The starting design was a helical minibinder of 94 residues, modelled against a STAS/SEC14 domain-containing protein from Sphingobium.

Target sequence: MRVFSPAARGHLAFEVRERDGCVRVFGAGLWSPDEAQAHFRALEQTILKLRRERAPVRVLVNLREAAVQTAQTADLMRTWTARIYRAADRVAVVCATTLLALQIRHVANVPNLATFQDVFLAEEWIGEPDPA

Starting binder sequence: SIFTAAELKKIEALLQEILDALNSGKPGVMEKVLDKIERDALPFLKAMGKEAEQRLSLEQLLQLARAQRANAAGDPEAVKPYERFEKIFEKALA

This is the structural model for those sequences.
């Protein structure tokens, strides 16, 4: 089941891929703080459920269509990502520009996060086995 | 890319400095960065505007400044650094 609202400017949505539980986030445009807040609230509930199934969470965040975000939205990203993610989780973020990648690396408080320009490299990194 | 590896590092530093200033919410920080750009970096900023990825980054900075100016509407002192930012970047991207 996809949690997604199509083709709207300033949009965030996610779905969980059923076969492996990978969370796939799509972001476009410049998000309002209310949109970001609602997104992260729903995402947290989903990730808590996935974590109870004892799988480390793997998240692919596709931001190729996203703008760099305002300070207010960036503060929400910092707060919520610190709250949601743990060291065993993996978060790959696909960014079209160096600028967005810089914002994500500065703002996202995620222990195991990497940024990519190429979605295939992000998929590969997300798919790597956990260490023994 | 038309930029050397050394130039790409300078671009990253410049983009980070501008983004930090925009996100600081502090007019004095923005004014200092804009002074520095006008004094030392306008030709470099224009060169960045001719390369597709860097132009997109500059356009995203301009979009962010416009959003923050709208959020500061009703406070003339808070609006001024964003108005100046917009003028400088619009000229650089022209």
């Amino acid at each position: 089941m996809r949690v997604f609202s199509p083709a709207a400017r300033g949009h965030l949505a996610f779905e969980v891929r059923e076969r492996d539980g990978c969370v796939r986030v799509f972001g476009a445009g410049l998000w309002s703080p209310d949109e970001a807040q609602a997104h992260f609230r729903a995402l947290e509930q989903t990730i808590l459920k996935l974590r109870r199934e004892r799988a480390p969470v793997r998240v692919l965040v596709n931001l190729r269509e996203a703008a760099v975000q305002t300070a207010q939205t960036a503060d929400l990203m910092r707060t919520w990502t610190a709250r949601i993610y743990r060291a065993a989780d993996r978060v790959a973020v696909v960014c079209a520009t160096t600028l967005l990648a810089l914002q994500i690396r500065h703002v996202a408080n995620v222990p195991n996060l990497a940024t990519f320009q190429d979605v295939f490299l992000a998929e590969e990194w997300i798919g790597e086995p956990d260490p023994a | 890319s038309i930029f050397t590896a050394a130039e790409l590092k300078k671009i990253e530093a410049l983009l980070q400095e501008i983004l930090d200033a925009l996100n600081s919410g502090k007019p004095g920080v923005m004014e200092k960065v804009l002074d520095k750009i006008e004094r030392d970096a306008l030709p470099f900023l224009k060169a960045m505007g001719k390369e597709a990825e860097q132009r997109l980054s500059l356009e995203q900075l301009l979009q962010l400044a416009r959003a923050q100016r709208a959020n500061a509407a009703g406070d003339p002192e808070a609006v001024k650094p964003y108005e100046r930012f917009e003028k400088i970047f619009e000229k650089a991207l022209a």

The binder faced the target with its first and third helices. On helix 1, Glu12 rested against target Thr98, Leu19 lay among Val68, Leu99 and Gln103, and Asn23 reached Ala71. On helix 3, Glu53 formed hydrogen bonds with target Thr98 and Gln117, and Gln60 with Thr97 and the backbone of Ala66. Binder Ser57 and Leu61 both met target Leu99, while Leu56 touched Thr97, Gln63 touched Leu30, and Leu64 covered Val68 and Thr70. All structures and binding outcomes described here were predicted by computer, not measured.

The first design changed binder Asn23 to Leu. The asparagine had leaned on target Ala71 and formed a hydrogen bond with its backbone. Predicted affinity increased, and this became the working design. Leucine kept the contact with Ala71, while binder Gln68 took up a bond to that backbone. Target Val68 also gained binder Gln60 as a partner and lost Leu64. A nonpolar side chain probably suited the alanine well, especially with another residue satisfying the backbone.

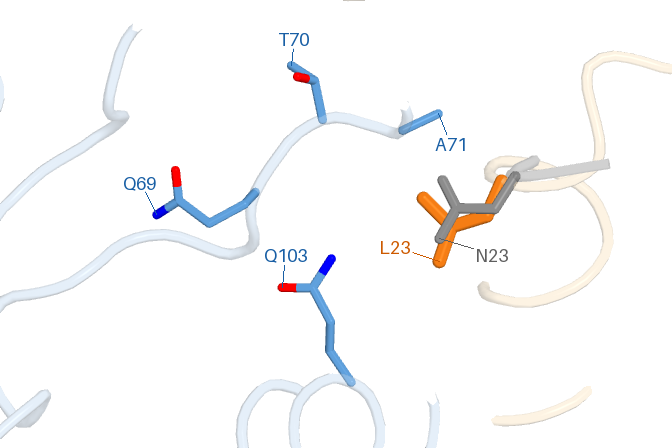
Binder Asn23 to Leu, with the old side chain in gray, the new one in orange, and target Gln69, Thr70, Ala71 and Gln103 in blue. Only one of the repeated predictions is pictured each time, with dashes for its possible hydrogen bonds; a bond that most other predictions lack is treated as absent in the text.

On helix 3, Ser57 to Asn replaced a small residue that sat against target Leu99. Predicted binding was much stronger, and the replacement was kept. Asparagine still touched Leu99 and added hydrogen bonds to the backbone of Thr98 and Leu99 and to the Thr98 side chain. Binder Glu53 gave up its bonds to Thr98, and Leu56 left Thr97. Thr98 and Leu99 begin a target helix, where backbone NH groups lack their usual partners, so the longer asparagine may have capped a helix end that serine could not reach.

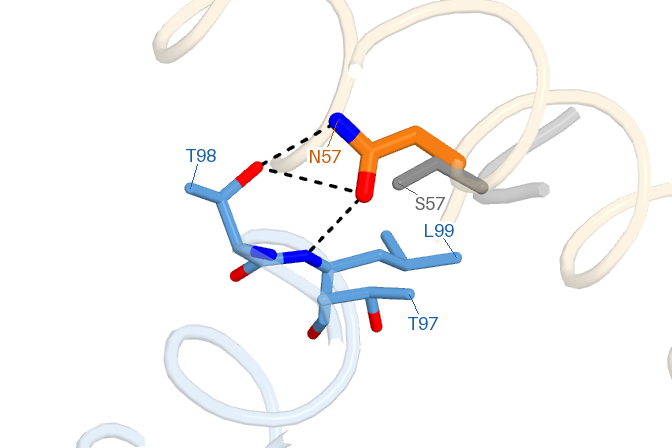
Binder Ser57 to Asn, beside target Thr97, Thr98 and Leu99.

Glu12 to Lys reversed a charge on helix 1. In the working design, the glutamate now lay against target Leu102 and formed a salt bridge with Arg105. The replacement was predicted to impair binding and was dropped. Lysine preserved the Leu102 contact but put a positive charge near the arginine, probably turning an attraction into a repulsion.

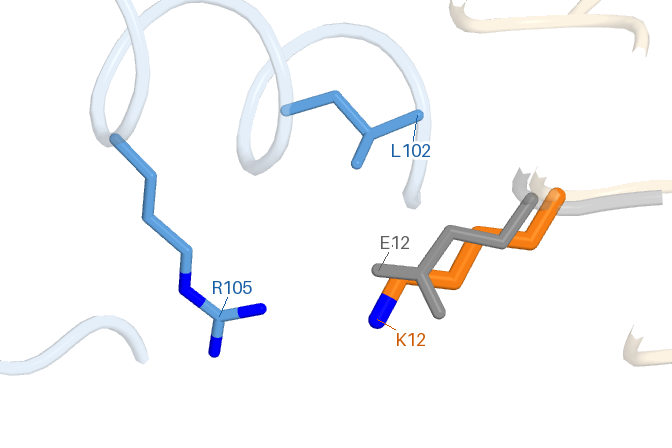
Binder Glu12 to Lys, with target Leu102 and Arg105.

One turn along, Gln16 to Val altered a residue that only grazed target Leu102 and His106. Predicted affinity decreased sharply, so glutamine stayed. Valine did settle against Leu102, and the contacts alone did not explain the loss. One possibility is that valine, which branches at its beta carbon and is poorly suited to helices, disturbed this part of helix 1.

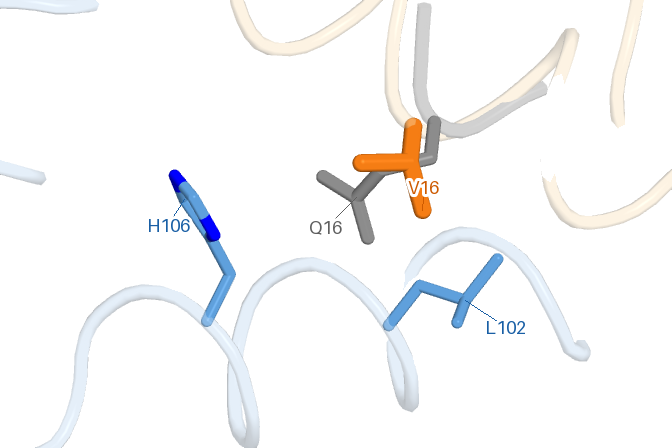
Binder Gln16 to Val, near target Leu102 and His106.

The next design changed Ile88 to Val on binder helix 4, where the isoleucine had no lasting contact with the target. Predicted binding was stronger, and Val88 entered the working design. Valine made no lasting contact either, leaving the gain unexplained at the interface. Any effect was presumably indirect, perhaps through the packing of the binder's own helices.

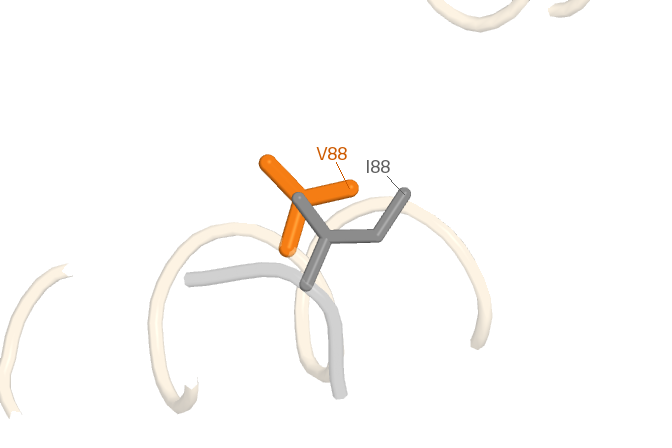
Binder Ile88 to Val, with no target residue close enough to be drawn.

Ala47 to Arg placed a long, charged side chain on helix 2, at a binder position that did not engage the target. Predicted affinity was essentially unchanged, and alanine was retained. The arginine found no steady partner on the target, which probably explained its lack of effect.

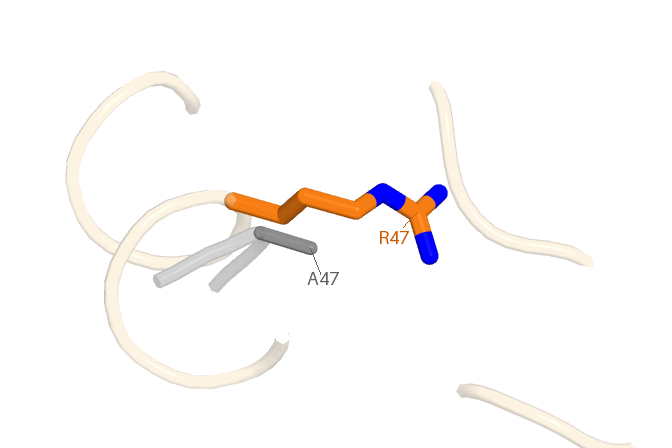
Binder Ala47 to Arg, with no target residue near enough to show.

Gln60 to Leu changed a helix 3 residue that lay against target Phe4, Val68 and Thr97 and formed hydrogen bonds with Thr97 and the Ala66 backbone. Predicted binding was weaker, and the working design kept glutamine. Leucine touched Phe4, Val68 and Thr97 and reached Leu99 as well, while binder Leu56 gained contact with Thr97 and Gln63 with Phe4. The hydrogen bonds, however, were gone. The added packing apparently could not pay for leaving polar groups in these target loops without their partner.

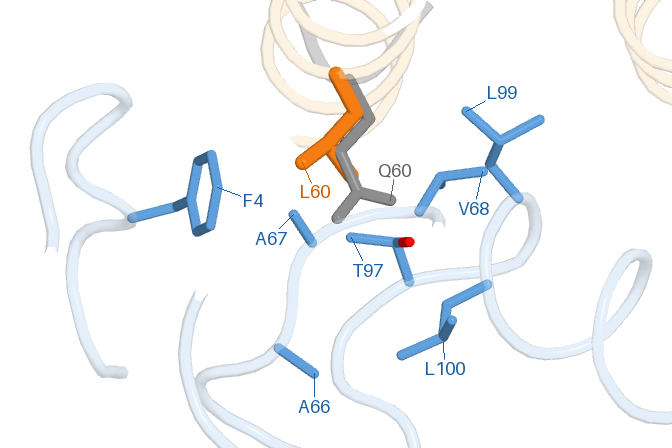
Binder Gln60 to Leu, among target Phe4, Ala66, Val68, Thr97 and Leu99.

Back on helix 1, Leu19 to Ile exchanged one isomer for another where the leucine pressed against target Leu99 and Gln103. Predicted affinity decreased, and the replacement was set aside. Isoleucine touched the same residues, so the cause was not a missing partner. Its branch lies closer to the backbone, which may have fitted the target surface, or the binder's helix, less well.

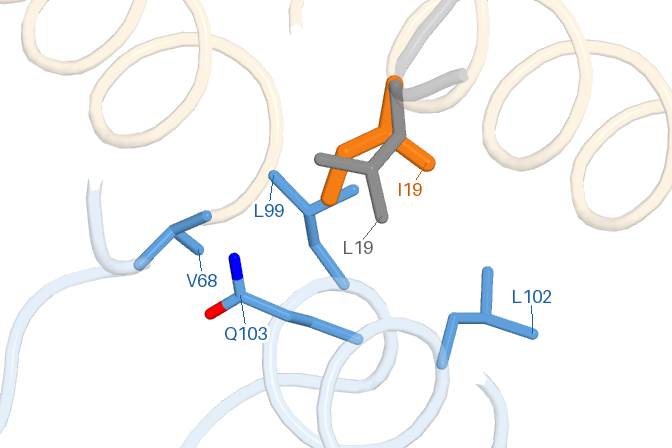
Binder Leu19 to Ile, facing target Val68, Leu99, Leu102 and Gln103.

Glu12 to Lys was then tried again, on the working design that now carried Val88. In this model the glutamate only brushed target Leu102 and had no salt bridge with Arg105. Predicted binding stayed about the same, and Glu12 remained. Lysine rested on Leu102, binder Leu56 picked up target Val3, and Asn57 lost its bond to the Thr98 side chain. Taken together, the two lysine designs suggested that the charge mattered mainly when it sat close to Arg105.

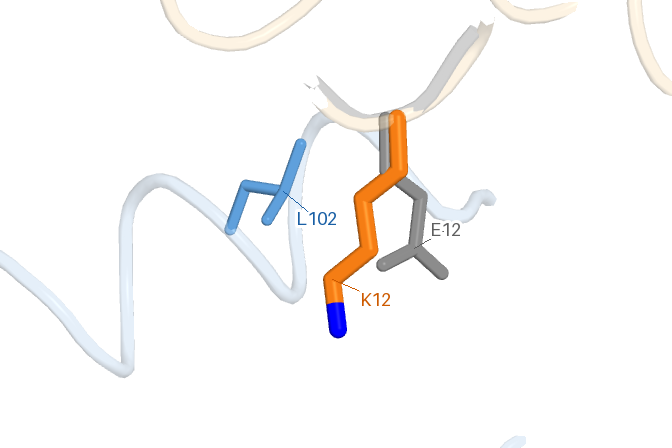
Binder Glu12 to Lys, beside target Leu102.

Gln16 to Phe put an aromatic ring in place of the glutamine that skimmed target Leu102 and His106. There was no appreciable change in predicted affinity, and the ring was not carried forward. Phenylalanine lay against His106. Since so large a nonpolar residue was tolerated, the earlier loss with valine more likely reflected branching near the backbone than a need for glutamine's amide.

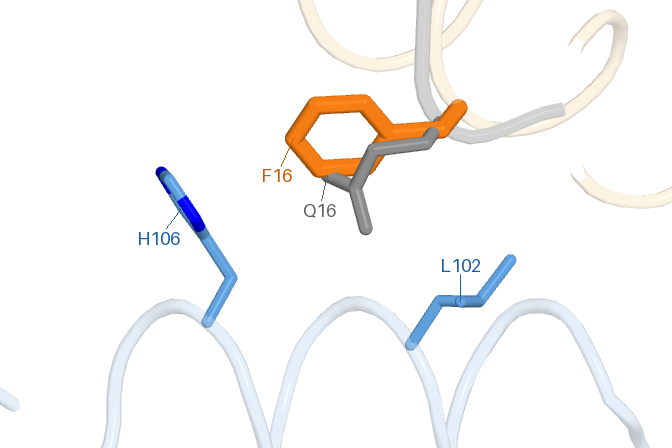
Binder Gln16 to Phe, with target Leu102 and His106.

Binder Leu15 touched target Leu99, and the following design changed Leu15 to Met. Predicted binding was neither stronger nor weaker, so leucine stayed. Methionine held the Leu99 contact and extended to Leu102. The extra contact may have been too modest to matter, or offset by the cost of ordering a more flexible side chain.

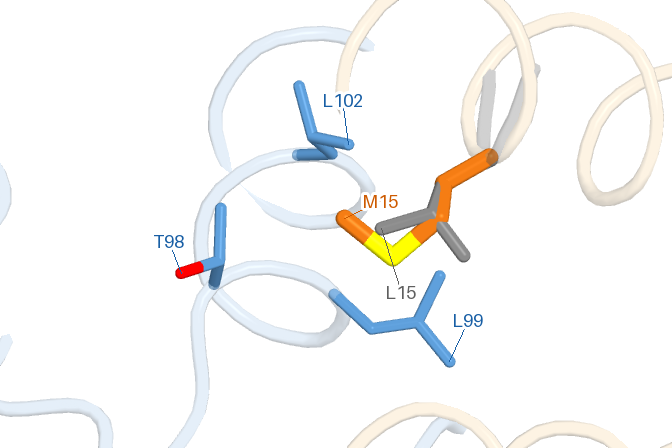
Binder Leu15 to Met, near target Thr98, Leu99 and Leu102.

Leu56 to Met made the same exchange on helix 3, where the leucine now rested on target Phe4. Predicted affinity held level, and the working design was unchanged. Methionine touched both Phe4 and Thr97. These loop residues seemed to accept either nonpolar side chain without much preference.

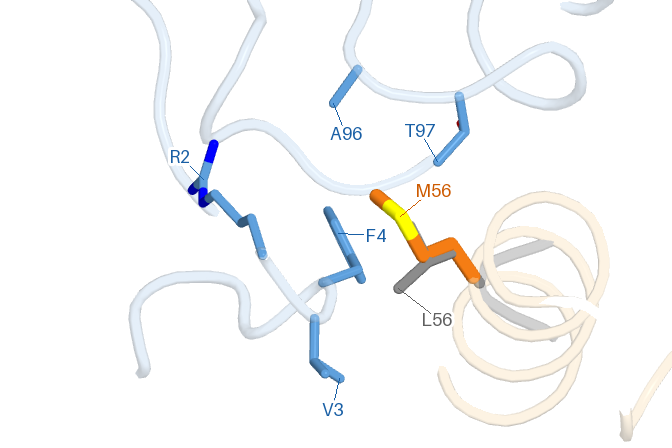
Binder Leu56 to Met, with target Arg2, Val3, Phe4, Ala96 and Thr97.

Leu19 to Arg introduced a charge where the binder's leucine met target Leu99 and Gln103. This was predicted to impair binding severely, and leucine was retained. The complex could not be placed reliably, so no new contacts could be described. A long, charged side chain was probably hard to accommodate beside Leu99. Along with the isoleucine result, this suggested that position 19 was sensitive to both shape and polarity.

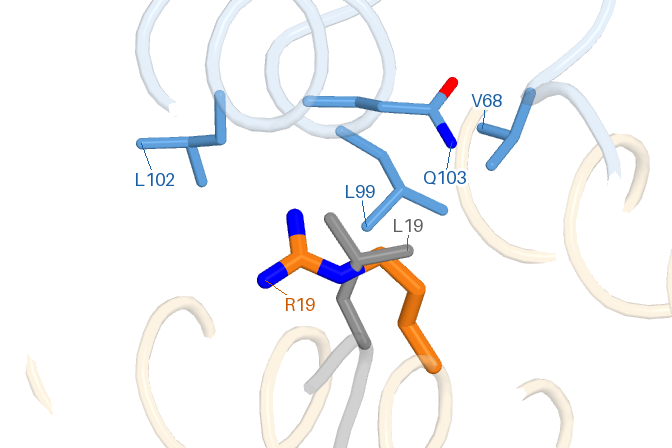
Binder Leu19 to Arg, shown with target Val68, Leu99, Leu102 and Gln103.

Leu23 to Phe enlarged a binder residue that by now lay against target Thr70 and Ala71. Predicted binding weakened, and Leu23 stayed. The ring kept Ala71 but exchanged Thr70 for Ala74, and binder Leu56 gained a contact with target Val3. With leucine ahead of both asparagine and phenylalanine, this site appeared to prefer a nonpolar side chain of moderate size.

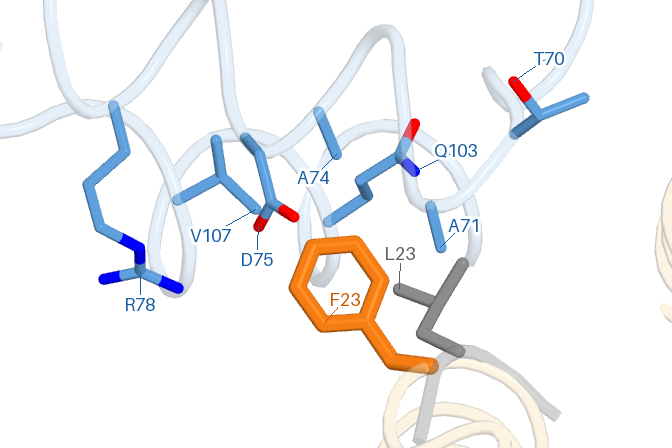
Binder Leu23 to Phe, with nearby target residues including Thr70, Ala71 and Ala74.

Leu15 to Gln brought a polar amide to the spot where leucine touched target Leu99. Predicted affinity was much as before, and the replacement was not kept. Glutamine made only glancing contact with Thr98, Leu99 and Leu102, and binder Leu19 lost its contact with Leu99. Because methionine and glutamine were both tolerated, position 15 probably contributed little despite lying in the interface.

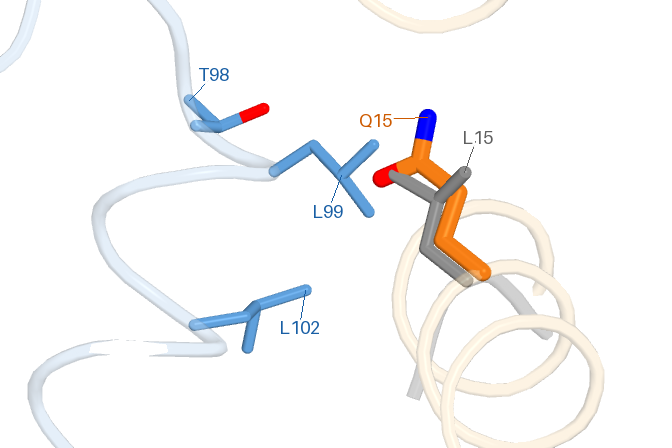
Binder Leu15 to Gln, beside target Thr98, Leu99 and Leu102.

Leu61 to Tyr changed a residue that met target Leu99 from helix 3. Predicted affinity decreased, and tyrosine was discarded. It still touched Leu99, but binder Leu15 and Leu19 both lost their contact with that residue. The bulky ring may have crowded the space around Leu99 and kept the binder from seating closely.

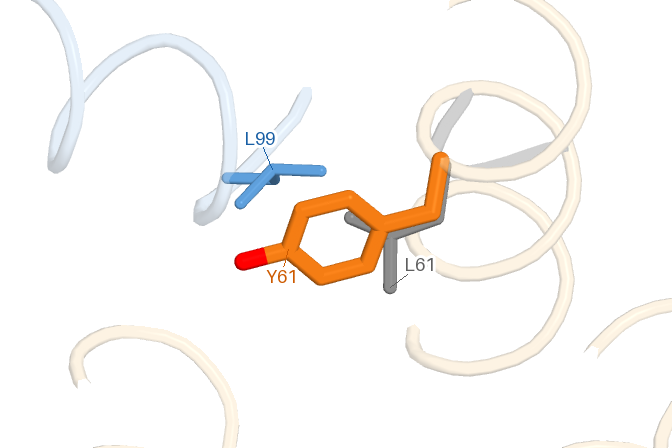
Binder Leu61 to Tyr, with target Leu99.

Leu61 to Ala trimmed the same leucine, which lay against target Leu99, to a methyl group. The replacement was predicted to improve binding and joined the working design. Alanine scarcely reached Leu99. Elsewhere, binder Leu15 gained target Thr98, Leu64 shifted from Thr70 to Val68, and Asn57 lost its packing against Leu99 and its bond to the Thr98 side chain while keeping its backbone bonds. Alanine, leucine and tyrosine thus ranked from smallest to largest, which suggested that leaving room for Leu99 was worth more than touching it from this position.

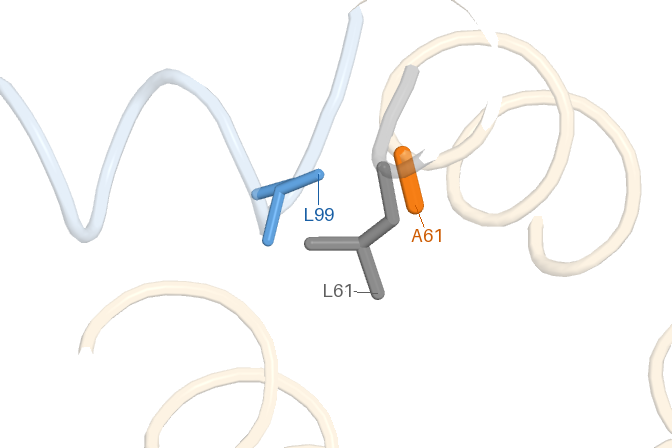
Binder Leu61 to Ala, with target Leu99.

Arg66 to Lys swapped one positive side chain for another on binder helix 3, where the arginine had no persistent target contact. Predicted binding was effectively the same, and arginine remained. Lysine did not engage the target either, so the conservative exchange probably left the interface undisturbed.

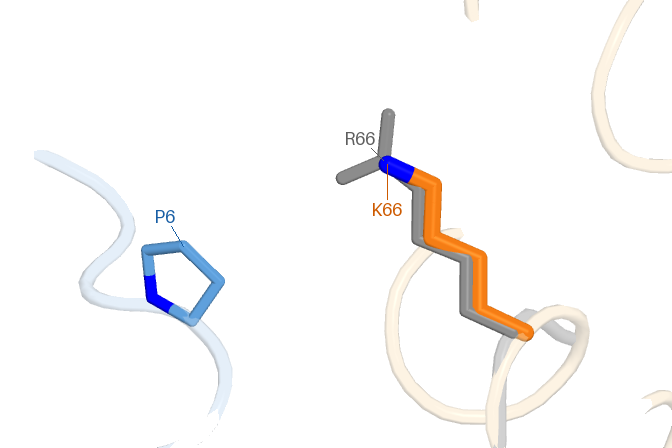
Binder Arg66 to Lys, with target Pro6.

The best design overall combined Asn23 to Leu, Ser57 to Asn, Leu61 to Ala and Ile88 to Val. Its predicted binding was far stronger than that of the starting design, and its interface was modelled with confidence.

Final binder sequence: SIFTAAELKKIEALLQEILDALLSGKPGVMEKVLDKIERDALPFLKAMGKEAEQRLNLEQALQLARAQRANAAGDPEAVKPYERFEKVFEKALA

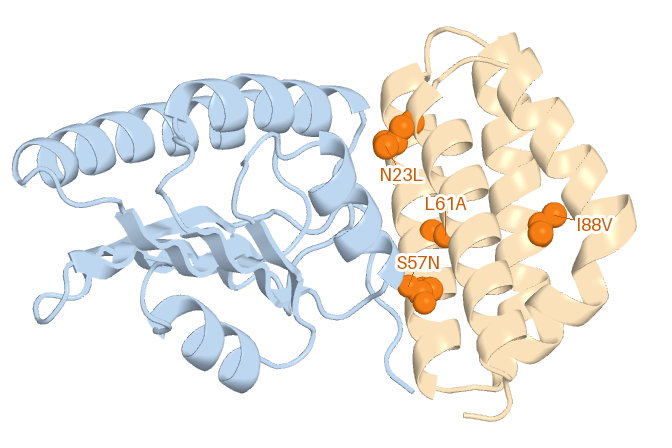
The whole final complex, with the target in pale blue, the binder in pale orange, and the side chains that differ from the start as orange spheres.

The predictions favored a binder that combined well-placed hydrogen bonds with nonpolar side chains of suitable size. On helix 3, that meant asparagine at position 57 to meet the backbone of target Thr98 and Leu99, glutamine at 60 to bond with Thr97 and the Ala66 backbone, and a small residue at 61 to leave room for Leu99. On helix 1, they favored leucine at 19, against target Leu99, Leu102 and Gln103, and leucine at 23, against Ala71. Binder Glu53, Leu64 and Gln68 also engaged the target in the final model, though they were never varied. Valine was preferred to isoleucine at 88 for no reason visible in the contacts, while positions 15, 47, 56 and 66 tolerated the replacements tried.

The predictions weighed most heavily against arginine at binder position 19 and valine at 16. They also disfavored isoleucine at 19, aromatic bulk at 23 or 61, a nonpolar substitute for the amide at 60, and a positive charge at 12 when it lay close to target Arg105.